Interviewer: The target is the metal binding domain of Ada from Roseobacteraceae: MTHPNRVQPDGTFLATPARGMLMGNRGVLHRDGVIGLARWKHRNWVCCEVSFRGRHRAIMPQGRWTALFFLDEAVAMAAGHRPCGQCRRNDYLAFAQAWEGAFGKWPGPRSADAILHGARAQPGGHMLRCHRAEARTLPHGAMFRTGGSDFLVVDGAARPYAPEGYGQPVALPEGRVDVLTAPPMCAVLLTGYRPRLHPSASGQVAAQRSDRTDASGVPPPAG

The starting minibinder is: DDDDDDDKIDDDFVELQTSMVSLLVAVQKKGSKKASKAIKKAKKVVKKIEKKLVKKDDDDDDDDDDREDFKIALSLFKGLIKRFEKKLKKKKKS

Co-folded model of the target and the binder:
Amino acid sequence: MTHPNRVQPDGTFLATPARGMLMGNRGVLHRDGVIGLARWKHRNWVCCEVSFRGRHRAIMPQGRWTALFFLDEAVAMAAGHRPCGQCRRNDYLAFAQAWEGAFGKWPGPRSADAILHGARAQPGGHMLRCHRAEARTLPHGAMFRTGGSDFLVVDGAARPYAPEGYGQPVALPEGRVDVLTAPPMCAVLLTGYRPRLHPSASGQVAAQRSDRTDASGVPPPAG
Amino acid sequence: DDDDDDDKIDDDFVELQTSMVSLLVAVQKKGSKKASKAIKKAKKVVKKIEKKLVKKDDDDDDDDDDREDFKIALSLFKGLIKRFEKKLKKKKKS
Repeated sequence: MTHPNRVQPDGTFLATPARGMLMGNRGVLHRDGVIGLARWKHRNWVCCEVSFRGRHRAIMPQGRWTALFFLDEAVAMAAGHRPCGQCRRNDYLAFAQAWEGAFGKWPGPRSADAILHGARAQPGGHMLRCHRAEARTLPHGAMFRTGGSDFLVVDGAARPYAPEGYGQPVALPEGRVDVLTAPPMCAVLLTGYRPRLHPSASGQVAAQRSDRTDASGVPPPAG
Repeated sequence: DDDDDDDKIDDDFVELQTSMVSLLVAVQKKGSKKASKAIKKAKKVVKKIEKKLVKKDDDDDDDDDDREDFKIALSLFKGLIKRFEKKLKKKKKS
């Protein structure tokens, strides 16, 4: 049974067997076993390890918050989730340090979540925001949309996103794009926070046996 | 065109935050002219938001959680603008 709990970079939910590296929640989003229209019930959106201290977190605990899954941290950050201060303590501290570098002050997680929420949420509880910026100004780990497809910025290029992983790199588009990663998350990335990326972001894409298209802007064959 | 008619404070925050990212990029690339332009734009948007926050208080029809979230975010971004203004003044002196 596949629940629509795989969060896409734009914050929408997808029912897919694809597995994510990280999980989170936005409160109790289901009623009578069915996820409704609301996409959040609280403002403390974190991304957590799927297992912590040798324990596997339940996918959908009965009578508790609705479990959400992300391909990787870049998707989680685009969807508005920051590192969990418990199971991802070192990443949380790195995020707070990058925030302080960008904004001059780490105001604590509660205030940071309020700032993130004001930047990520459309009124009405259903959709996340995007904003316009030049693609070439986007930091490593940011995600954007152009031509109906979502992309990850990595190593000065763009990799197309799918729920199963990233595709072959392409040149960053000229001009402005719809940026899915909210501005304060972009600011954190600009100061050097390095999100945990799915292995497909590093040239480990399900590359074809021949890899004969490397002269057209595709990375060199794996090595 | 009257951008206050529909109470678009949320859209102004997106514009402010976009301007702040532009500022961070300009500072990293040491583009003092672009950084000064981004600061001026950000200040203009801050004034628009402050005006709308006064109108929201007068209407008093919204949940105070949303209003407090906007005030917290605005305060942080105003501090950031001030920080970068100071940083740009130090670079002009050198």

Where do they meet?

Designer: The binder's first helix lies along target Arg129, Pro183 and Leu190, and its third faces Arg43, Ile115 and Phe103. All structures and binding changes here are computational predictions, not observations. Each mutant is compared with the reference, the best binder so far.

Interviewer: What is the verdict on Ala73→Ile?

Designer: Detrimental, by prediction. Ala73, in the third helix, rests against target Ile115. With isoleucine the complex cannot be placed reliably, perhaps because the branched side chain needs more room.

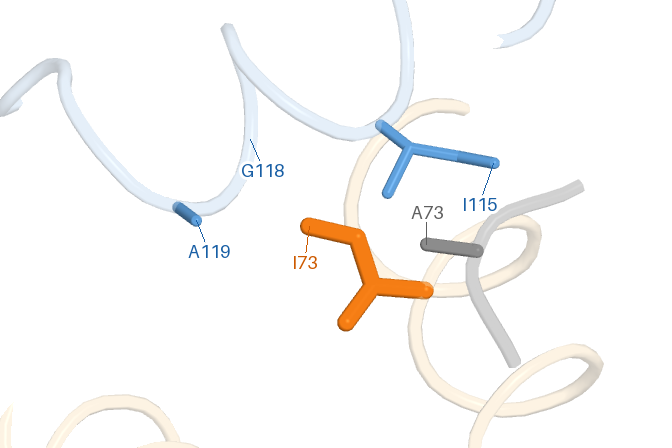
Ala73→Ile near target Ile115, Gly118 and Ala119, with the old side chain gray, the new one orange and target residues blue. The close-ups each come from a single predicted structure, whose polar contacts are dashed; some don't hold up in repeat predictions, and the text doesn't count them.

Interviewer: Would Gln17→Asn be worth keeping?

Designer: No, predicted binding declines. Gln17 reaches from the first helix to target Ala119, Pro183 and Pro184. Asparagine gives no trustworthy arrangement; it has the same amide but, one carbon shorter, may fall short of them.

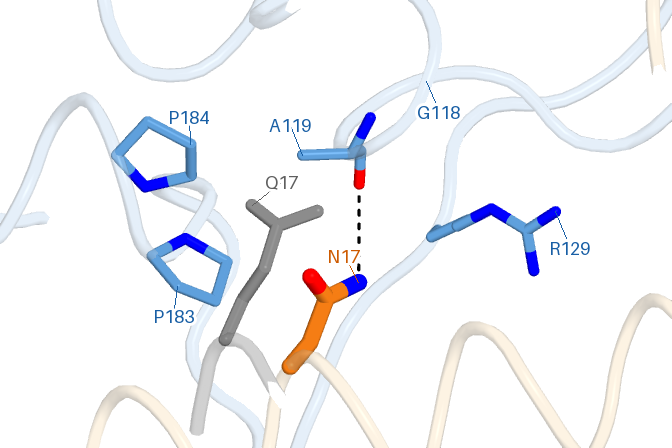
Gln17→Asn near target Ala119, Pro183 and Pro184.

Interviewer: Ile72→Ala would impair recognition. True?

Designer: Not true; modelled recognition improves, and this becomes the reference. Both side chains touch target Ile115, but the binder repositions. Its Phe13 gains target Ala119 and Arg129, and Gln17 hydrogen-bonds to the Ala119 backbone, while Val14 leaves Arg129 and Phe77 leaves Phe103. Less bulk may let the helices settle more comfortably.

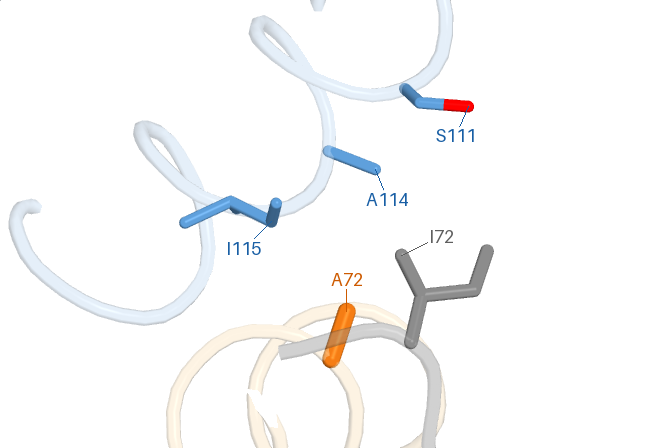
Ile72→Ala near target Ser111, Ala114 and Ile115.

Interviewer: Is Asp65→Thr a stronger binder than that reference?

Designer: No, it is predicted to be much weaker. Asp65, in the third helix, forms a salt bridge with target Arg43. Threonine still touches the arginine, which suggests that the charge is what counts. Binder Val14 also loses target His131.

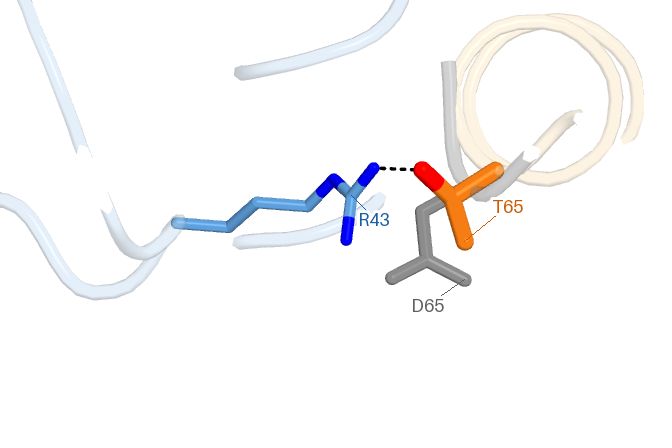
Asp65→Thr near target Arg43.

Interviewer: How does Thr18→Gln fare?

Designer: It is strongly detrimental in the model. Thr18, in the first helix, lies against target Arg132 and hydrogen-bonds to its backbone. Glutamine merely grazes that area, and binder Val14 and Ala73 lose contacts too. A short polar side chain seems to fit better.

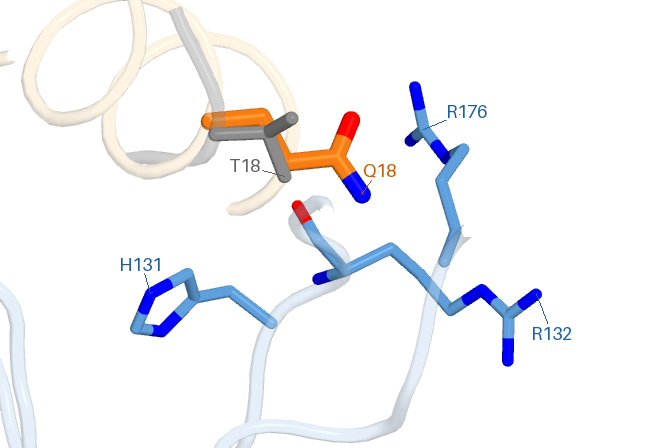
Thr18→Gln near target His131, Arg132 and Arg176.

Interviewer: If Asp10→Glu were adopted, would it help?

Designer: No, computed binding falls. Asp10, early in the first helix, touches target Pro123 and pairs with Arg129, whereas glutamate only brushes Arg129. The binder shifts: Asp11 takes over the salt bridge, but Phe13 loses Ala119 and Arg129. Keeping the charge apparently cannot offset the extra length.

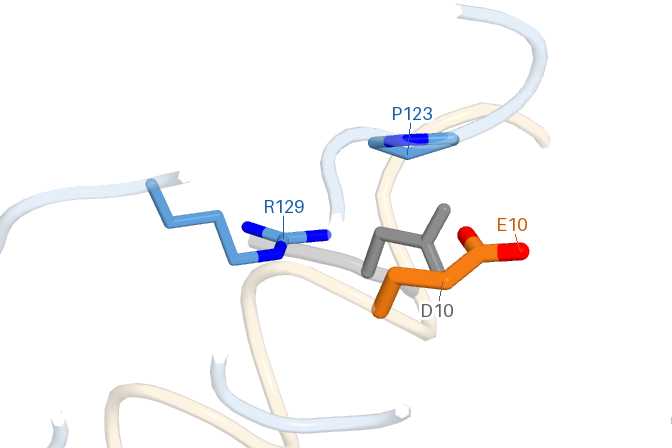
Asp10→Glu near target Pro123 and Arg129, with the old binder overlaid on the new pose.

Interviewer: Suppose I say Leu76→Phe harms recognition.

Designer: True, and the predicted harm is large. Leu76, in the third helix, nestles among target Phe103, Ile115 and Pro184. Phenylalanine leaves the binder's placement uncertain, probably because a rigid ring is too big for that space.

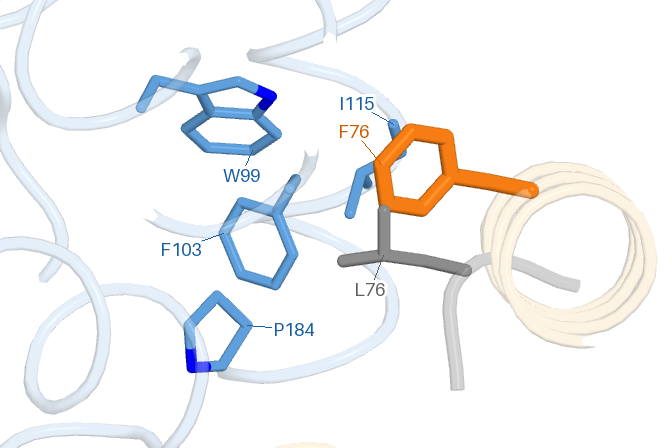
Leu76→Phe near target Trp99, Phe103, Ile115 and Pro184.

Interviewer: Does Val14→Phe bind more strongly?

Designer: Yes, the model favors it, and it becomes the reference. Valine touches only target His131; the ring spans Ala119, Arg129, His131 and Pro183, and that wider coverage plausibly explains the gain. As the binder moves, Asp11 replaces Asp10 in pairing with target Arg129, Gln17 hydrogen-bonds to the Ile115 backbone, and Phe13 leaves Ala119.

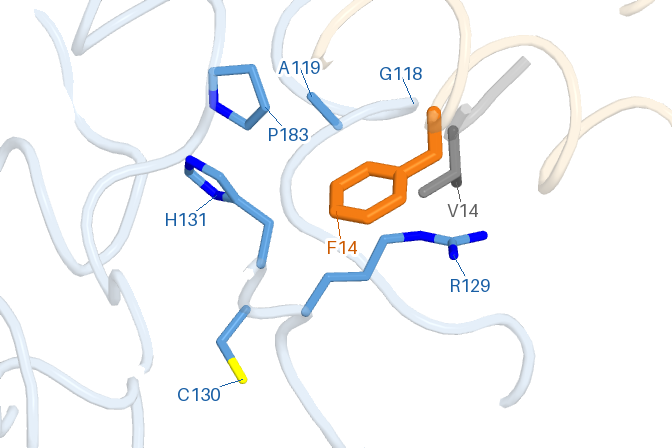
Val14→Phe near target Ala119, Arg129, His131 and Pro183, with the old binder overlaid on the new pose.

Interviewer: Your verdict on Lys29→Leu?

Designer: Neutral in the prediction, so the reference stands. Lys29, in the first helix, only skims target Arg136 and Thr137, and leucine makes no lasting contact. There seems little to gain or lose at this edge.

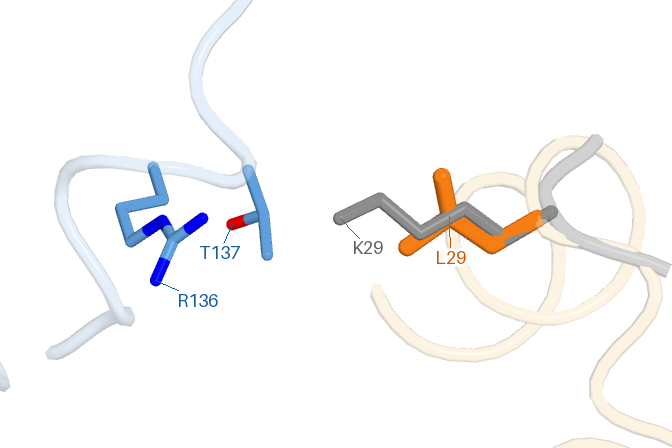
Lys29→Leu near target Arg136 and Thr137.

Interviewer: Is Phe77→Val worth adopting?

Designer: No, expected binding drops sharply. In the current reference, Phe77 is back against target Phe103, and valine appears too short to reach it. Binder Met20 picks up Phe103, but Thr18, Ala73 and Arg83 all lose contacts.

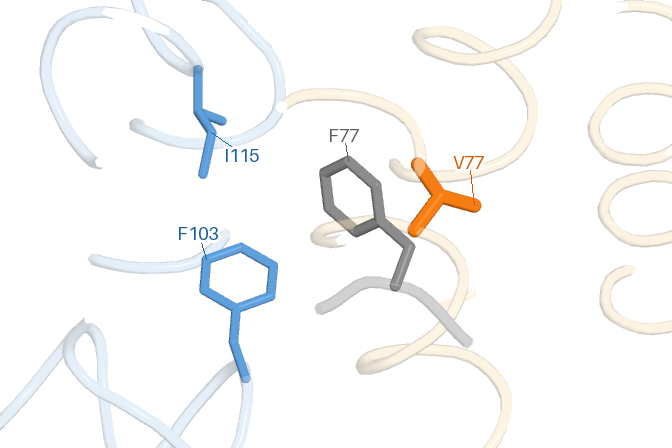
Phe77→Val near target Phe103 and Ile115.

Interviewer: Ala73→Met with Arg83→Thr would impair recognition. True?

Designer: True, as modelled. Methionine keeps alanine's contact with target Ile115, but threonine loses Arg83's hydrogen bond to the Phe103 backbone. Binder Asp66 and Asp69 also lose their salt bridges with target Arg43. Crowding at 73 would fit the isoleucine result, though either substitution could be responsible.

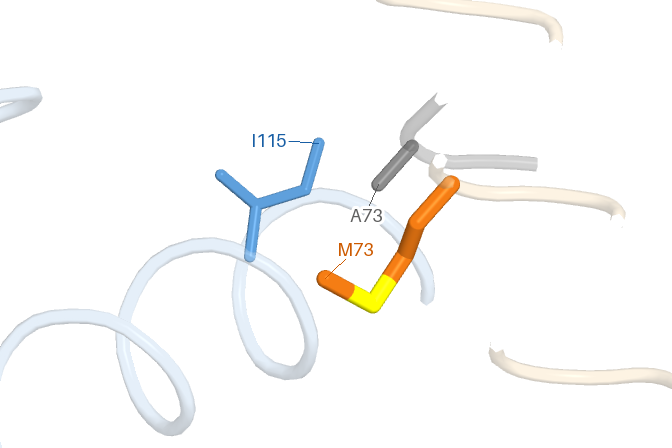
Ala73→Met near target Ile115.

Interviewer: Is the Asp69→Arg mutant stronger than the reference?

Designer: No, weaker by prediction. Asp69, in the third helix, pairs with target Arg43 and Arg110. Arginine preserves the contact with Ala114 but puts a positive charge beside Arg43, presumably turning attraction into repulsion.

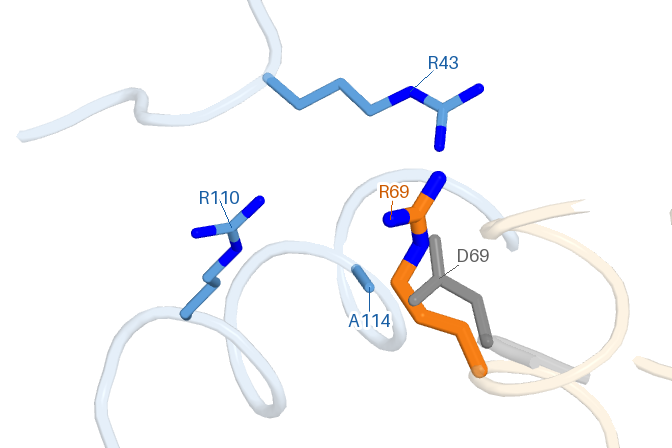
Asp69→Arg near target Arg43, Arg110 and Ala114.

Interviewer: What about Phe14→Tyr together with Lys29→Asp?

Designer: The pair is predicted to be detrimental. Tyrosine keeps most of the ring's contacts but trades target His131 for a hydrogen bond to the Cys130 backbone. Aspartate loses Lys29's faint contacts. The neutral leucine at 29 points suspicion at tyrosine, but a new negative charge could matter too.

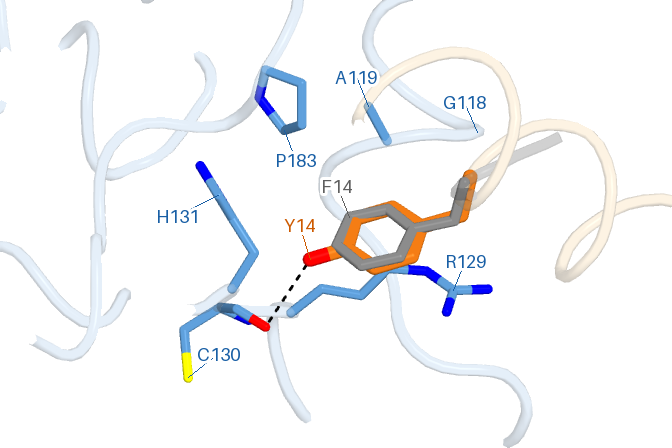
Phe14→Tyr near target Ala119, Arg129, Cys130, His131 and Pro183.

Interviewer: Would you keep Leu24→Lys?

Designer: No, modelled binding declines. Leu24, in the first helix, sits against target Ala187, whereas lysine touches Leu190 instead. This largely nonpolar patch is probably a poor home for a charge.

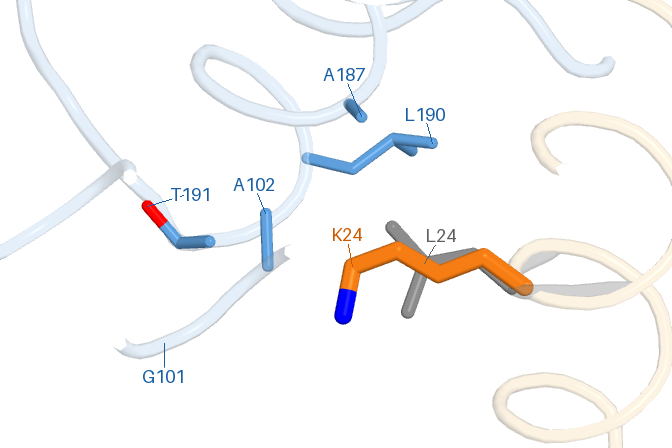
Leu24→Lys near target Ala187, Leu190 and Thr191.

Interviewer: Asp10→Ser with Leu80→Thr would weaken recognition. Is that so?

Designer: No, computed recognition improves, making this the reference. Asp10 by now hardly touches the target, while serine hydrogen-bonds to Arg129. In the third helix, threonine retains Leu80's contact with target Phe103 and adds a hydrogen bond to its backbone. Either hydroxyl could help, and their contributions cannot be separated.

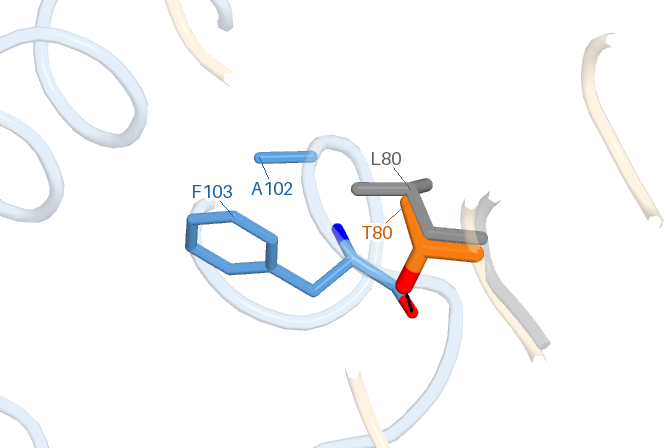
Leu80→Thr near target Ala102 and Phe103.

Interviewer: Does Leu24→Val with Thr80→Leu give a stronger binder?

Designer: No, the prediction is weaker. Leu24 now touches target Ala187, Leu190 and Thr191, and valine reaches only Leu190. Leucine at 80 still meets target Phe103 but lacks the hydrogen bond. Both losses could contribute.

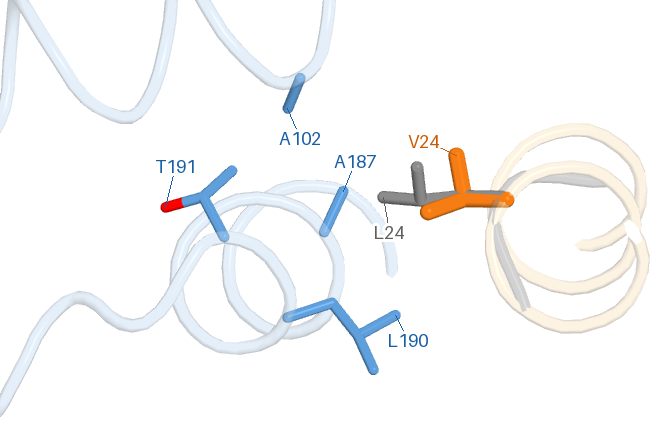
Leu24→Val near target Ala187, Leu190 and Thr191.

Interviewer: Which design comes out best overall?

Designer: The one carrying Ile72→Ala, Val14→Phe, Asp10→Ser and Leu80→Thr. It is predicted to bind far better than the starting design, with a confidently modelled interface. Its sequence is: DDDDDDDKISDDFFELQTSMVSLLVAVQKKGSKKASKAIKKAKKVVKKIEKKLVKKDDDDDDDDDDREDFKAALSLFKGTIKRFEKKLKKKKKS

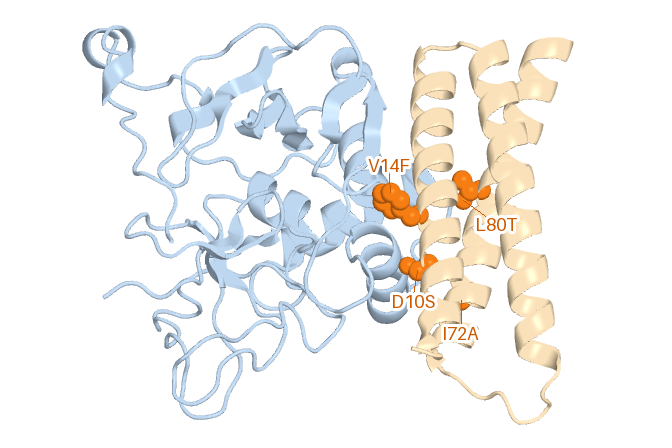
The final complex, with the target pale blue, the binder pale orange and side chains that differ from the start as orange spheres.

Interviewer: What does this target want from a binder?

Designer: On the first helix, the predictions favor phenylalanine at 14 across the target's Arg129 and His131 patch, glutamine at 17 reaching Pro183 and Pro184, compact threonine at 18, and leucine at 24 against Ala187 and Leu190. On the third, they favor aspartates at 65 and 69 facing the target's arginines, alanines at 72 and 73 near Ile115, and leucine at 76 and phenylalanine at 77 against Phe103. Serine at 10 and threonine at 80 are favored as a pair, each making a hydrogen bond.

They disfavor extra bulk at 18, 72, 73 and 76, shorter side chains at 17 and 77, glutamate at 10, lysine at 24, and removing or reversing the negative charge near target Arg43.